# Shaping a nanobody against YgaB

The target is a YgaB family protein from Bacillus alveayuensis, or possibly one domain of it.

Target sequence: MQSRFDQLVREQLATMEKLLFIQGEMERCQQLQTLLQDDEMIQEVESQISEMRQQLHNIQKTFERQTEEVIKTYQLEHI

The site is almost entirely helical. It mixes hydrophobic target residues (C29, L32, L36, M41, V45, M52) with charged and polar ones (E25, R28, Q31, E40, Q43, E44, Q48). The binder is a 121-residue nanobody, numbered sequentially along its chain.

Starting design: QVQLQESGGGLVQAGGSLRLSCAASGTFSLLIAAGWYRQAPGKEREFVAAIFGSGRIKYADSVKGRFTISRDNAKNTVYLQMNSLKPEDTAVYYCAVNVLLPGGVELYEYWGQGTQVTVSS

Modelled complex:
């Protein structure tokens, strides 16, 4: 009984949850970085922020594709 | 809160091998660093090896080529494989981690209780 539209919306919501989680993690790392004095720890946090930025970029692209598919599927199923 | 449990210490003859484990329990949001330190009787605690959340690894010069640090994220466990052991490696080995806790923006440091490694001639 699950429509293709309902399934795509669930996938989109799951992607949004990942996006918000990674963004929150990155923001906490950015705040931590302002408090650190040890060069090794500063370097590590910079590396983790950089990886999180790449993850966010990829997740954002996925979310954009999913949004297009949801819109297209809604239009086809509700015409 | 994070709790660390070391295991794998013991008595071994020179040239032998041991594998130390450090299992983390409790809740944290992000691992920044995990490492091993050791302290022999009458000496200061010294750095042995570290693995960072990014996968970057560092060793003390005295153990390079003989010890290998690794981690299993699924088990929240850090390992130290110690090969070609020498009597000079005799010490209590401690694991330590530096983490962010959920909702926190400060770095927290936790230590294990230590595990004895004794290398006989």
């Amino acid at each position: 009984m699950q429509s293709r539209f309902d399934q795509l919306v669930r996938e989109q919501l799951a992607t949004m949850e990942k996006l918000l989680f990674i963004q929150g993690e990155m923001e906490r790392c950015q705040q931590l970085q302002t408090l650190l004095q040890d060069d090794e720890m500063i370097q590590e946090v910079e590396s983790q922020i950089s990886e999180m930025r790449q993850q966010l970029h990829n997740i954002q692209k996925t979310f954009e594709r999913q949004t297009e598919e949801v819109i297209k599927t809604y239009q086809l199923e509700h015409i | 809160q994070v709790q660390l449990q070391e295991s794998g210490g013991g008595l071994v003859q020179a040239g032998g091998s041991l594998r130390l484990s450090c299992a983390a329990s409790g809740t944290f949001s992000l691992l920044i660093a995990a490492g091993w330190y050791r302290q022999a009787p009458g000496k200061e605690r010294e750095f042995v090896a570290a693995i960072f959340g990014s996968g970057r690894i560092k060793y003390a010069d005295s153990v390079k080529g003989r010890f290998t640090i690794s981690r299993d994220n699924a088990k929240n466990t850090v390992y130290l494989q110690m090969n070609s052991l020498k009597p000079e490696d005799t010490a209590v080995y401690y694991c330590a981690v530096n983490v962010l806790l959920p909702g926190g923006v400060e770095l927290y440091e936790y230590w294990g209780q230590g595990t004895q490694v004794t290398v006989s001639s």

Every structure and outcome here is a model's prediction, unverified by measurement. Each mutant is made from, and compared with, the best design so far, which we call the template.

## 1. L101P and G104V

Q: Is the L101P/G104V mutant predicted to bind better or worse than the template?

A: Better. In CDR3, L101 has no steady contact and G104 only grazes the target's R28, whereas P101 and V104 both hydrogen-bond to R28 through the backbone. Proline and valine restrict backbone motion, so they may hold the loop in a suitable shape. Both substitutions enter the template.

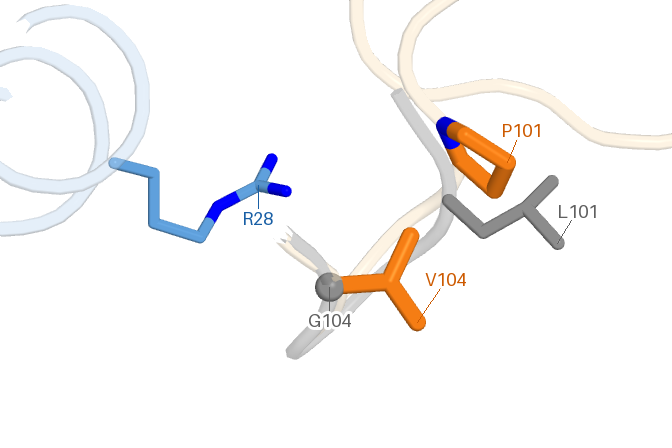
L101P and G104V beside the target's R28, with old side chains gray, new ones orange and target residues blue. Only one of the repeated predictions is pictured each time, with dashes for its possible hydrogen bonds; some don't hold up in repeat predictions, and the text doesn't count them.

## 2. L30F and I32F

Q: Would swapping the template for the L30F/I32F mutant improve predicted binding?

A: Yes, an improvement. In CDR1, L30 rests against the target's M52, while F30 also reaches E25, C29 and Q48. F32 trades the isoleucine's contact with target E44 for L32, M41 and Q48, keeping V45. The broad rings probably cover this partly hydrophobic surface more fully, outweighing lost backbone hydrogen bonds at binder L31 and G53. Both are carried forward.

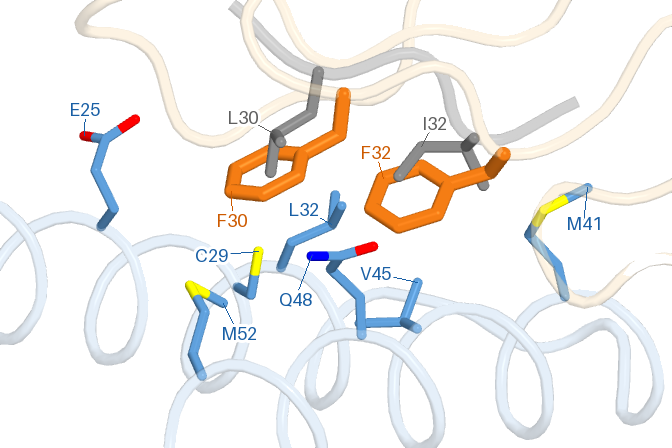
L30F and I32F with target residues E25, C29, L32, M41, V45, Q48 and M52.

## 3. F52M

Q: In which direction does F52M push predicted binding?

A: Nowhere; it stays about level. The CDR2 phenylalanine lies against the target's E40 and E44, and methionine keeps only E44, which binder F32 now touches too. A flexible hydrophobic chain seems an adequate stand-in for the ring. The template keeps F52.

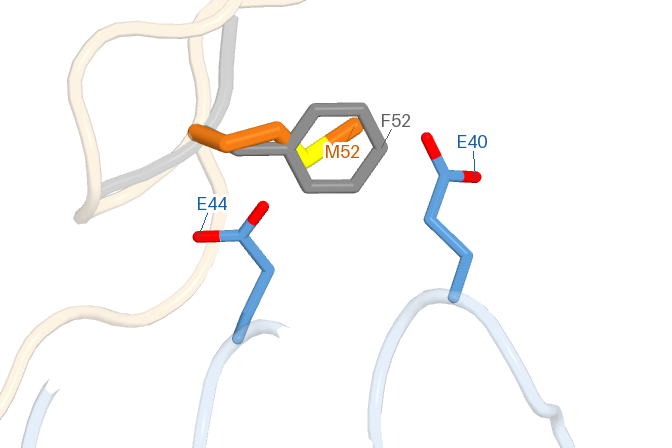
F52M beside the target's E40 and E44.

## 4. S54N

Q: Should we expect S54N to bind better or worse than the template?

A: Worse. S54 in CDR2 hydrogen-bonds to the target's E44 through both backbone and side chain. Asparagine keeps only the backbone bond, and binder R56 loses its salt bridge to E44. Although binder G53 regains a backbone bond, the short hydroxyl appears to fit this network better. S54 stays.

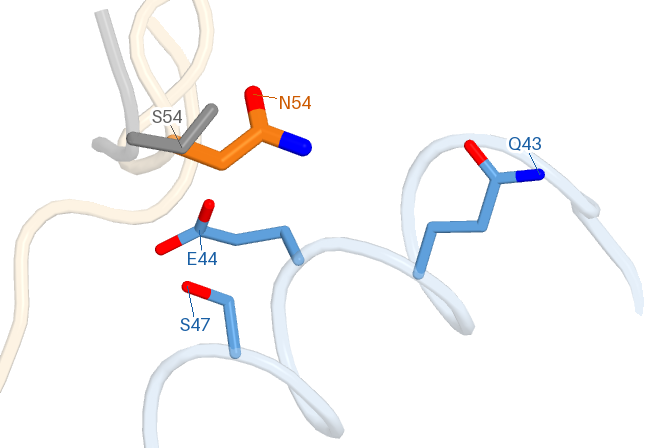
S54N with the target's Q43, E44 and S47.

## 5. A33K

Q: Would adopting A33K improve the modelled binding?

A: Yes, it is a step forward. The CDR1 alanine hardly reaches the target's M41, while lysine packs against it. No salt bridge appears, so the gain plausibly comes from the hydrocarbon stretch of the lysine. K33 joins the template.

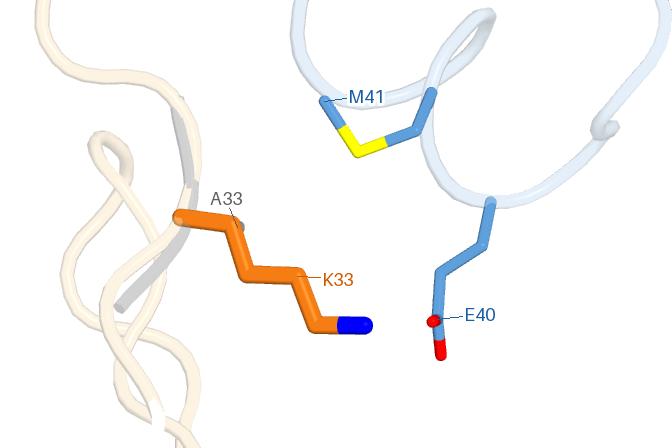
A33K beside the target's E40 and M41.

## 6. F30L and V104S

Q: Which way do F30L and V104S move predicted binding?

A: Sharply downward. Leucine only skims the target's E25, C29, Q48 and M52, where F30 sits snugly. S104 preserves the backbone bond to target R28, but neighboring V105 loses target L32. The binder's K33 also leaves M41, and its R56 loses the salt bridge to E40. This mutant cannot divide the blame between its substitutions, and neither is kept.

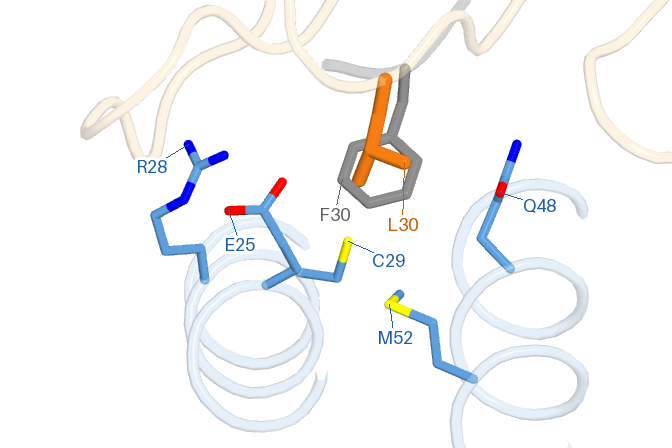
F30L with the target's E25, R28, C29, Q48 and M52.

## 7. L100I and P102F

Q: Does the L100I/P102F mutant come out better or worse in predicted binding?

A: Far worse. In the template's CDR3, L100 packs against the target's R28 and L32, and P102 brushes R28. The mutant cannot be placed reliably on the target, so there are no new contacts to explain the drop. Earlier side-chain branching or the loss of proline might reshape the loop. The template stands.

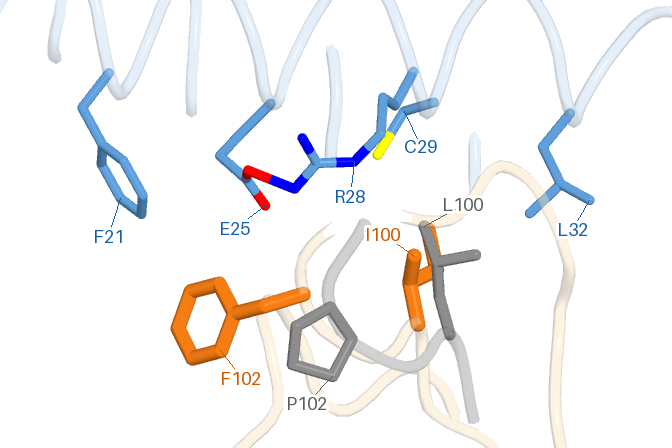
L100I and P102F with the target's F21, E25, R28, C29 and L32.

## 8. F30L and V104Y

Q: Would switching to F30L/V104Y improve predicted binding?

A: No, it is a large setback. Of the ring's target partners, L30 retains only M52. Y104 still makes the backbone bond to target R28, but binder V105 and L107 lose target L32 and L36, respectively. As with serine, that bond survives while nearby packing suffers, hinting that valine supports the loop. Both substitutions are dropped.

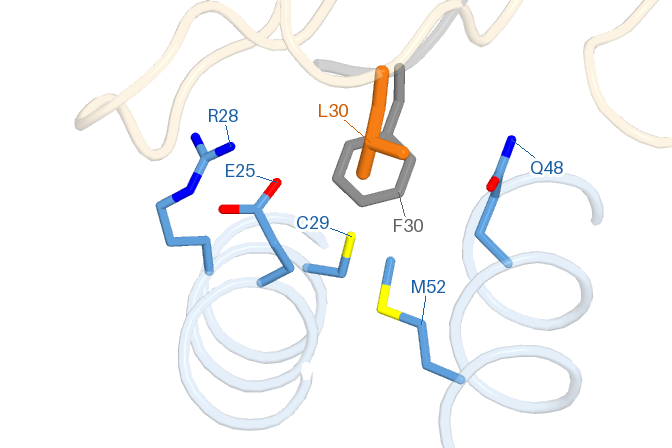
F30L shown against target residues E25, R28, C29, Q48 and M52.

## 9. F30I and F32Y

Q: In which direction do F30I and F32Y push computed binding?

A: Steeply downward. The template's CDR1 rings together cover a target surface that includes C29, L32, M41, V45 and M52. This mutant removes one ring and adds a hydroxyl to the other, and no trustworthy bound arrangement emerges. Either change could spoil the hydrophobic fit. Both phenylalanines stay.

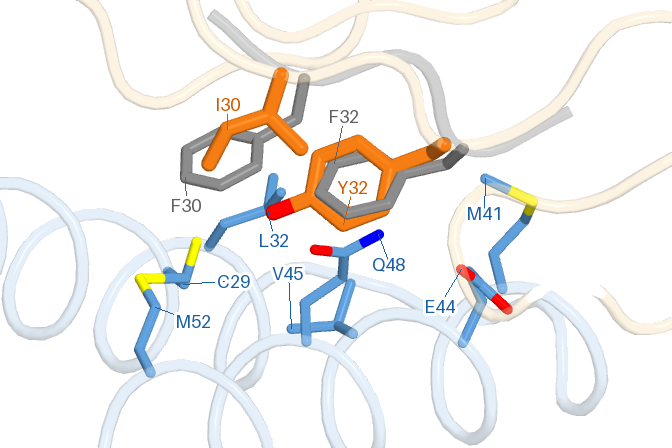
F30I and F32Y with the target's C29, L32, M41, E44, V45, Q48 and M52.

## 10. F30L

Q: Is F30L alone predicted to bind better or worse than the template?

A: Worse. Leucine makes only glancing contact with the target's C29, Q48 and M52, and none with E25. Binder L31 recovers a backbone bond to target Q48, but R56 loses its salt bridge to E40. This isolates the value of F30, which is retained. It also suggests that the position 104 substitutions deepen the losses in mutants 6 and 8.

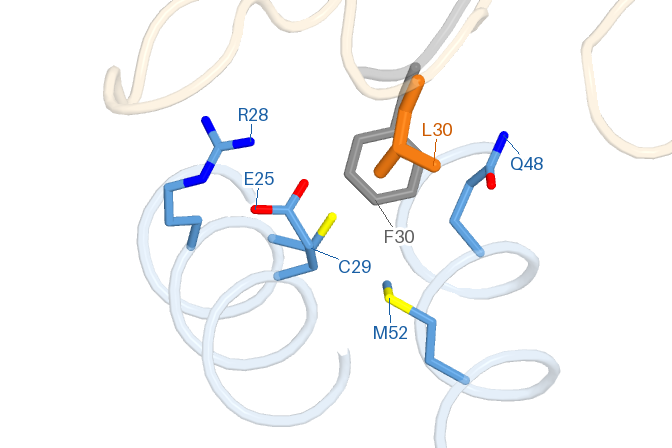
The single substitution F30L near the target's E25, R28, C29, Q48 and M52.

## 11. F30L and G103R

Q: Would F30L/G103R be an upgrade in predicted binding?

A: No, a setback. L30 packs only against the target's Q48. In CDR3, R103 is as marginal a neighbor of target R28 as the glycine it replaces. The outcome resembles that of F30L alone, so the missing ring may be explanation enough. The template is unchanged.

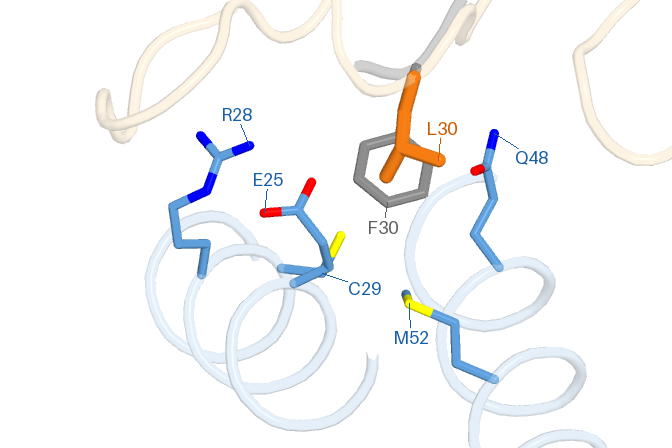
F30L amid target residues E25, R28, C29, Q48 and M52.

## 12. S29D and F52H

Q: Where do S29D and F52H take predicted binding?

A: Downward. S29 in CDR1 hydrogen-bonds to the target's E25 and R28. Aspartate forms a salt bridge with R28 but puts negative charge close to E25. H52 keeps the phenylalanine's contacts with target E40 and E44. Repulsion is a plausible cause, though the more polar histidine may contribute. Neither is adopted.

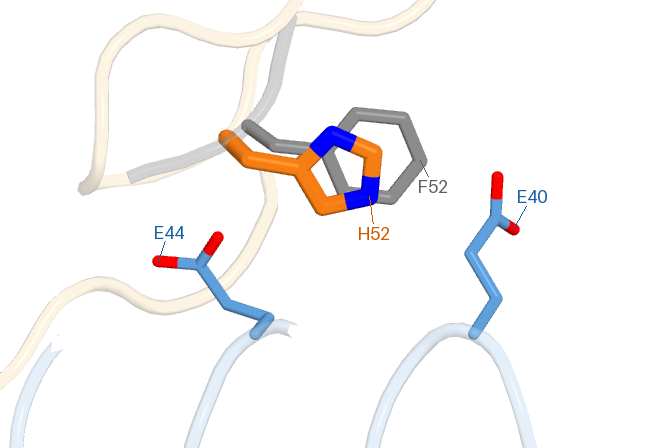
F52H beside the target's E40 and E44.

## 13. S29R and F32Y

Q: Is the S29R/F32Y mutant expected to bind better or worse?

A: Much worse. Its position on the target is too uncertain to read contacts from. Arginine replaces the small serine bridging target E25 and R28, and might crowd or repel R28. Tyrosine brings a hydroxyl to the ring that covers target M41 and V45. The effects cannot be separated, and the template stays.

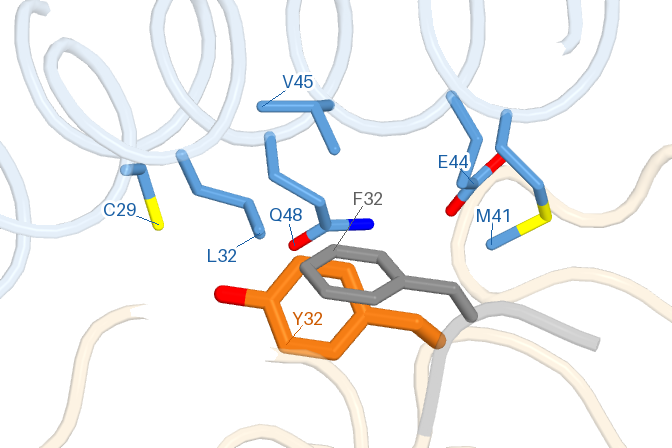
F32Y with the target's C29, L32, M41, E44, V45 and Q48.

## 14. R56N and L100T

Q: Would trading the template for R56N/L100T improve modelled binding?

A: No, it is a major setback. R56 in CDR2 forms salt bridges with the target's E40 and E44, while the shorter, neutral asparagine finds no lasting partner. In CDR3, threonine scarcely reaches target R28 and L32, where leucine packs, and binder L107 also loses L32. Both losses probably matter, and neither substitution is kept.

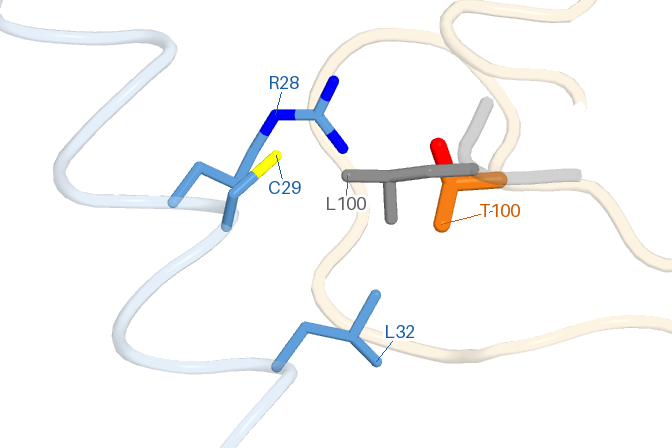
L100T with the target's R28, C29 and L32.

## 15. G53R and N98T

Q: In which direction do G53R and N98T push predicted binding?

A: Upward. G53 in CDR2 sits at the fringe of the target's E44 and Q48. Arginine makes a backbone hydrogen bond to E44, and both packs against and hydrogen-bonds to Q48, although binder F30 loses target E25. In CDR3, T98 grazes target M41 just as asparagine does. The contacts point to R53, but it is not tested alone. Both enter the template.

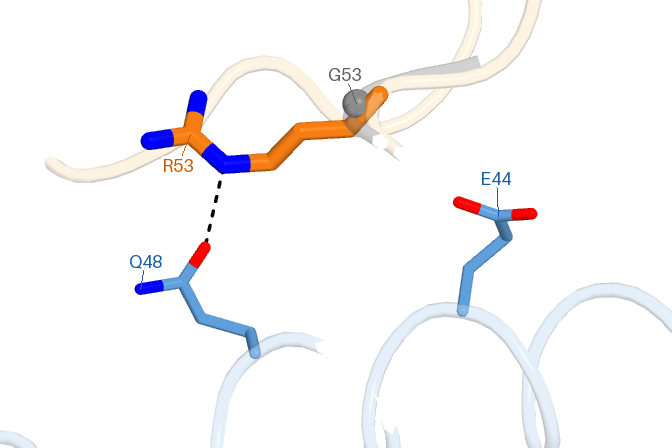
G53R beside the target's E44 and Q48.

## 16. F32Y and L107V

Q: Is F32Y/L107V predicted to bind better or worse than the template?

A: Worse. Y32 keeps the ring's contacts with target M41, E44, V45 and Q48, so tyrosine can fit in this template. In CDR3, L107 spans target L32, L36 and M41, but valine reaches only L32. Binder K33 also loses M41, and S29 its bond to E25, while R53 gains a salt bridge to target E51. Thinner packing is a likely cause, and both substitutions are dropped.

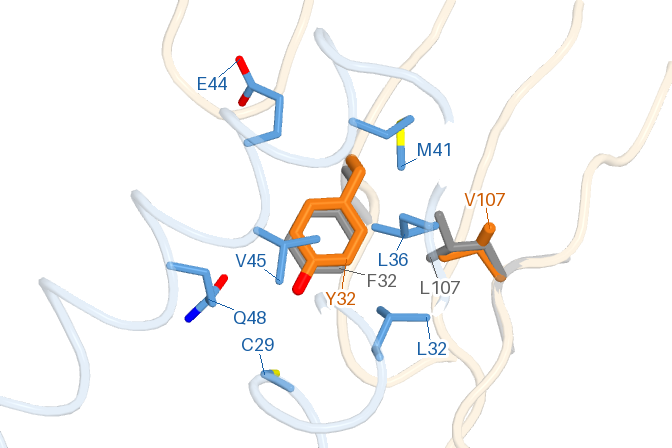
F32Y and L107V with the target's C29, L32, L36, M41, E44, V45 and Q48.

## What this target wants

The best design is mutant 15, carrying L30F, I32F, A33K, G53R, N98T, L101P and G104V. It is predicted to bind far better than the starting nanobody, with a confidently modelled interface.

Final design: QVQLQESGGGLVQAGGSLRLSCAASGTFSFLFKAGWYRQAPGKEREFVAAIFRSGRIKYADSVKGRFTISRDNAKNTVYLQMNSLKPEDTAVYYCAVTVLPPGVVELYEYWGQGTQVTVSS

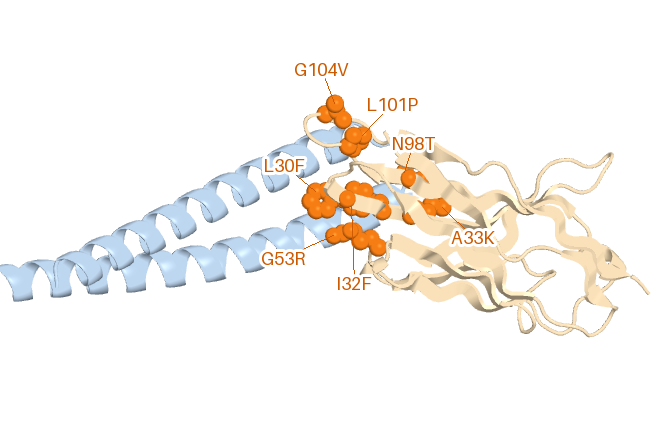
The final complex, with the target pale blue, the binder pale orange and side chains that differ from the start as orange spheres.

In CDR1, the predictions favor phenylalanines at 30 and 32 to cover the target's C29, M41, V45, Q48 and M52. They also favor a long side chain at 33 against M41, and a small, neutral serine at 29 between E25 and R28.

In CDR2, they favor hydrogen-bond donors and positive charge, with R53, S54, R56 and K58 serving the target's E40, Q43, E44 and Q48. Position 52 accepts phenylalanine or methionine.

In CDR3, they favor P101 and V104 for backbone bonds to the target's R28, with hydrophobic L100, V105 and L107 gathered around its L32.

The clearest things to avoid are leucine at 30 and asparagine at 54, each predicted to weaken binding alone. Evidence from paired substitutions also counts, less firmly, against charge at 29, tyrosine at 32, shorter side chains at 56 or 107, and replacing L100, P102 or V104.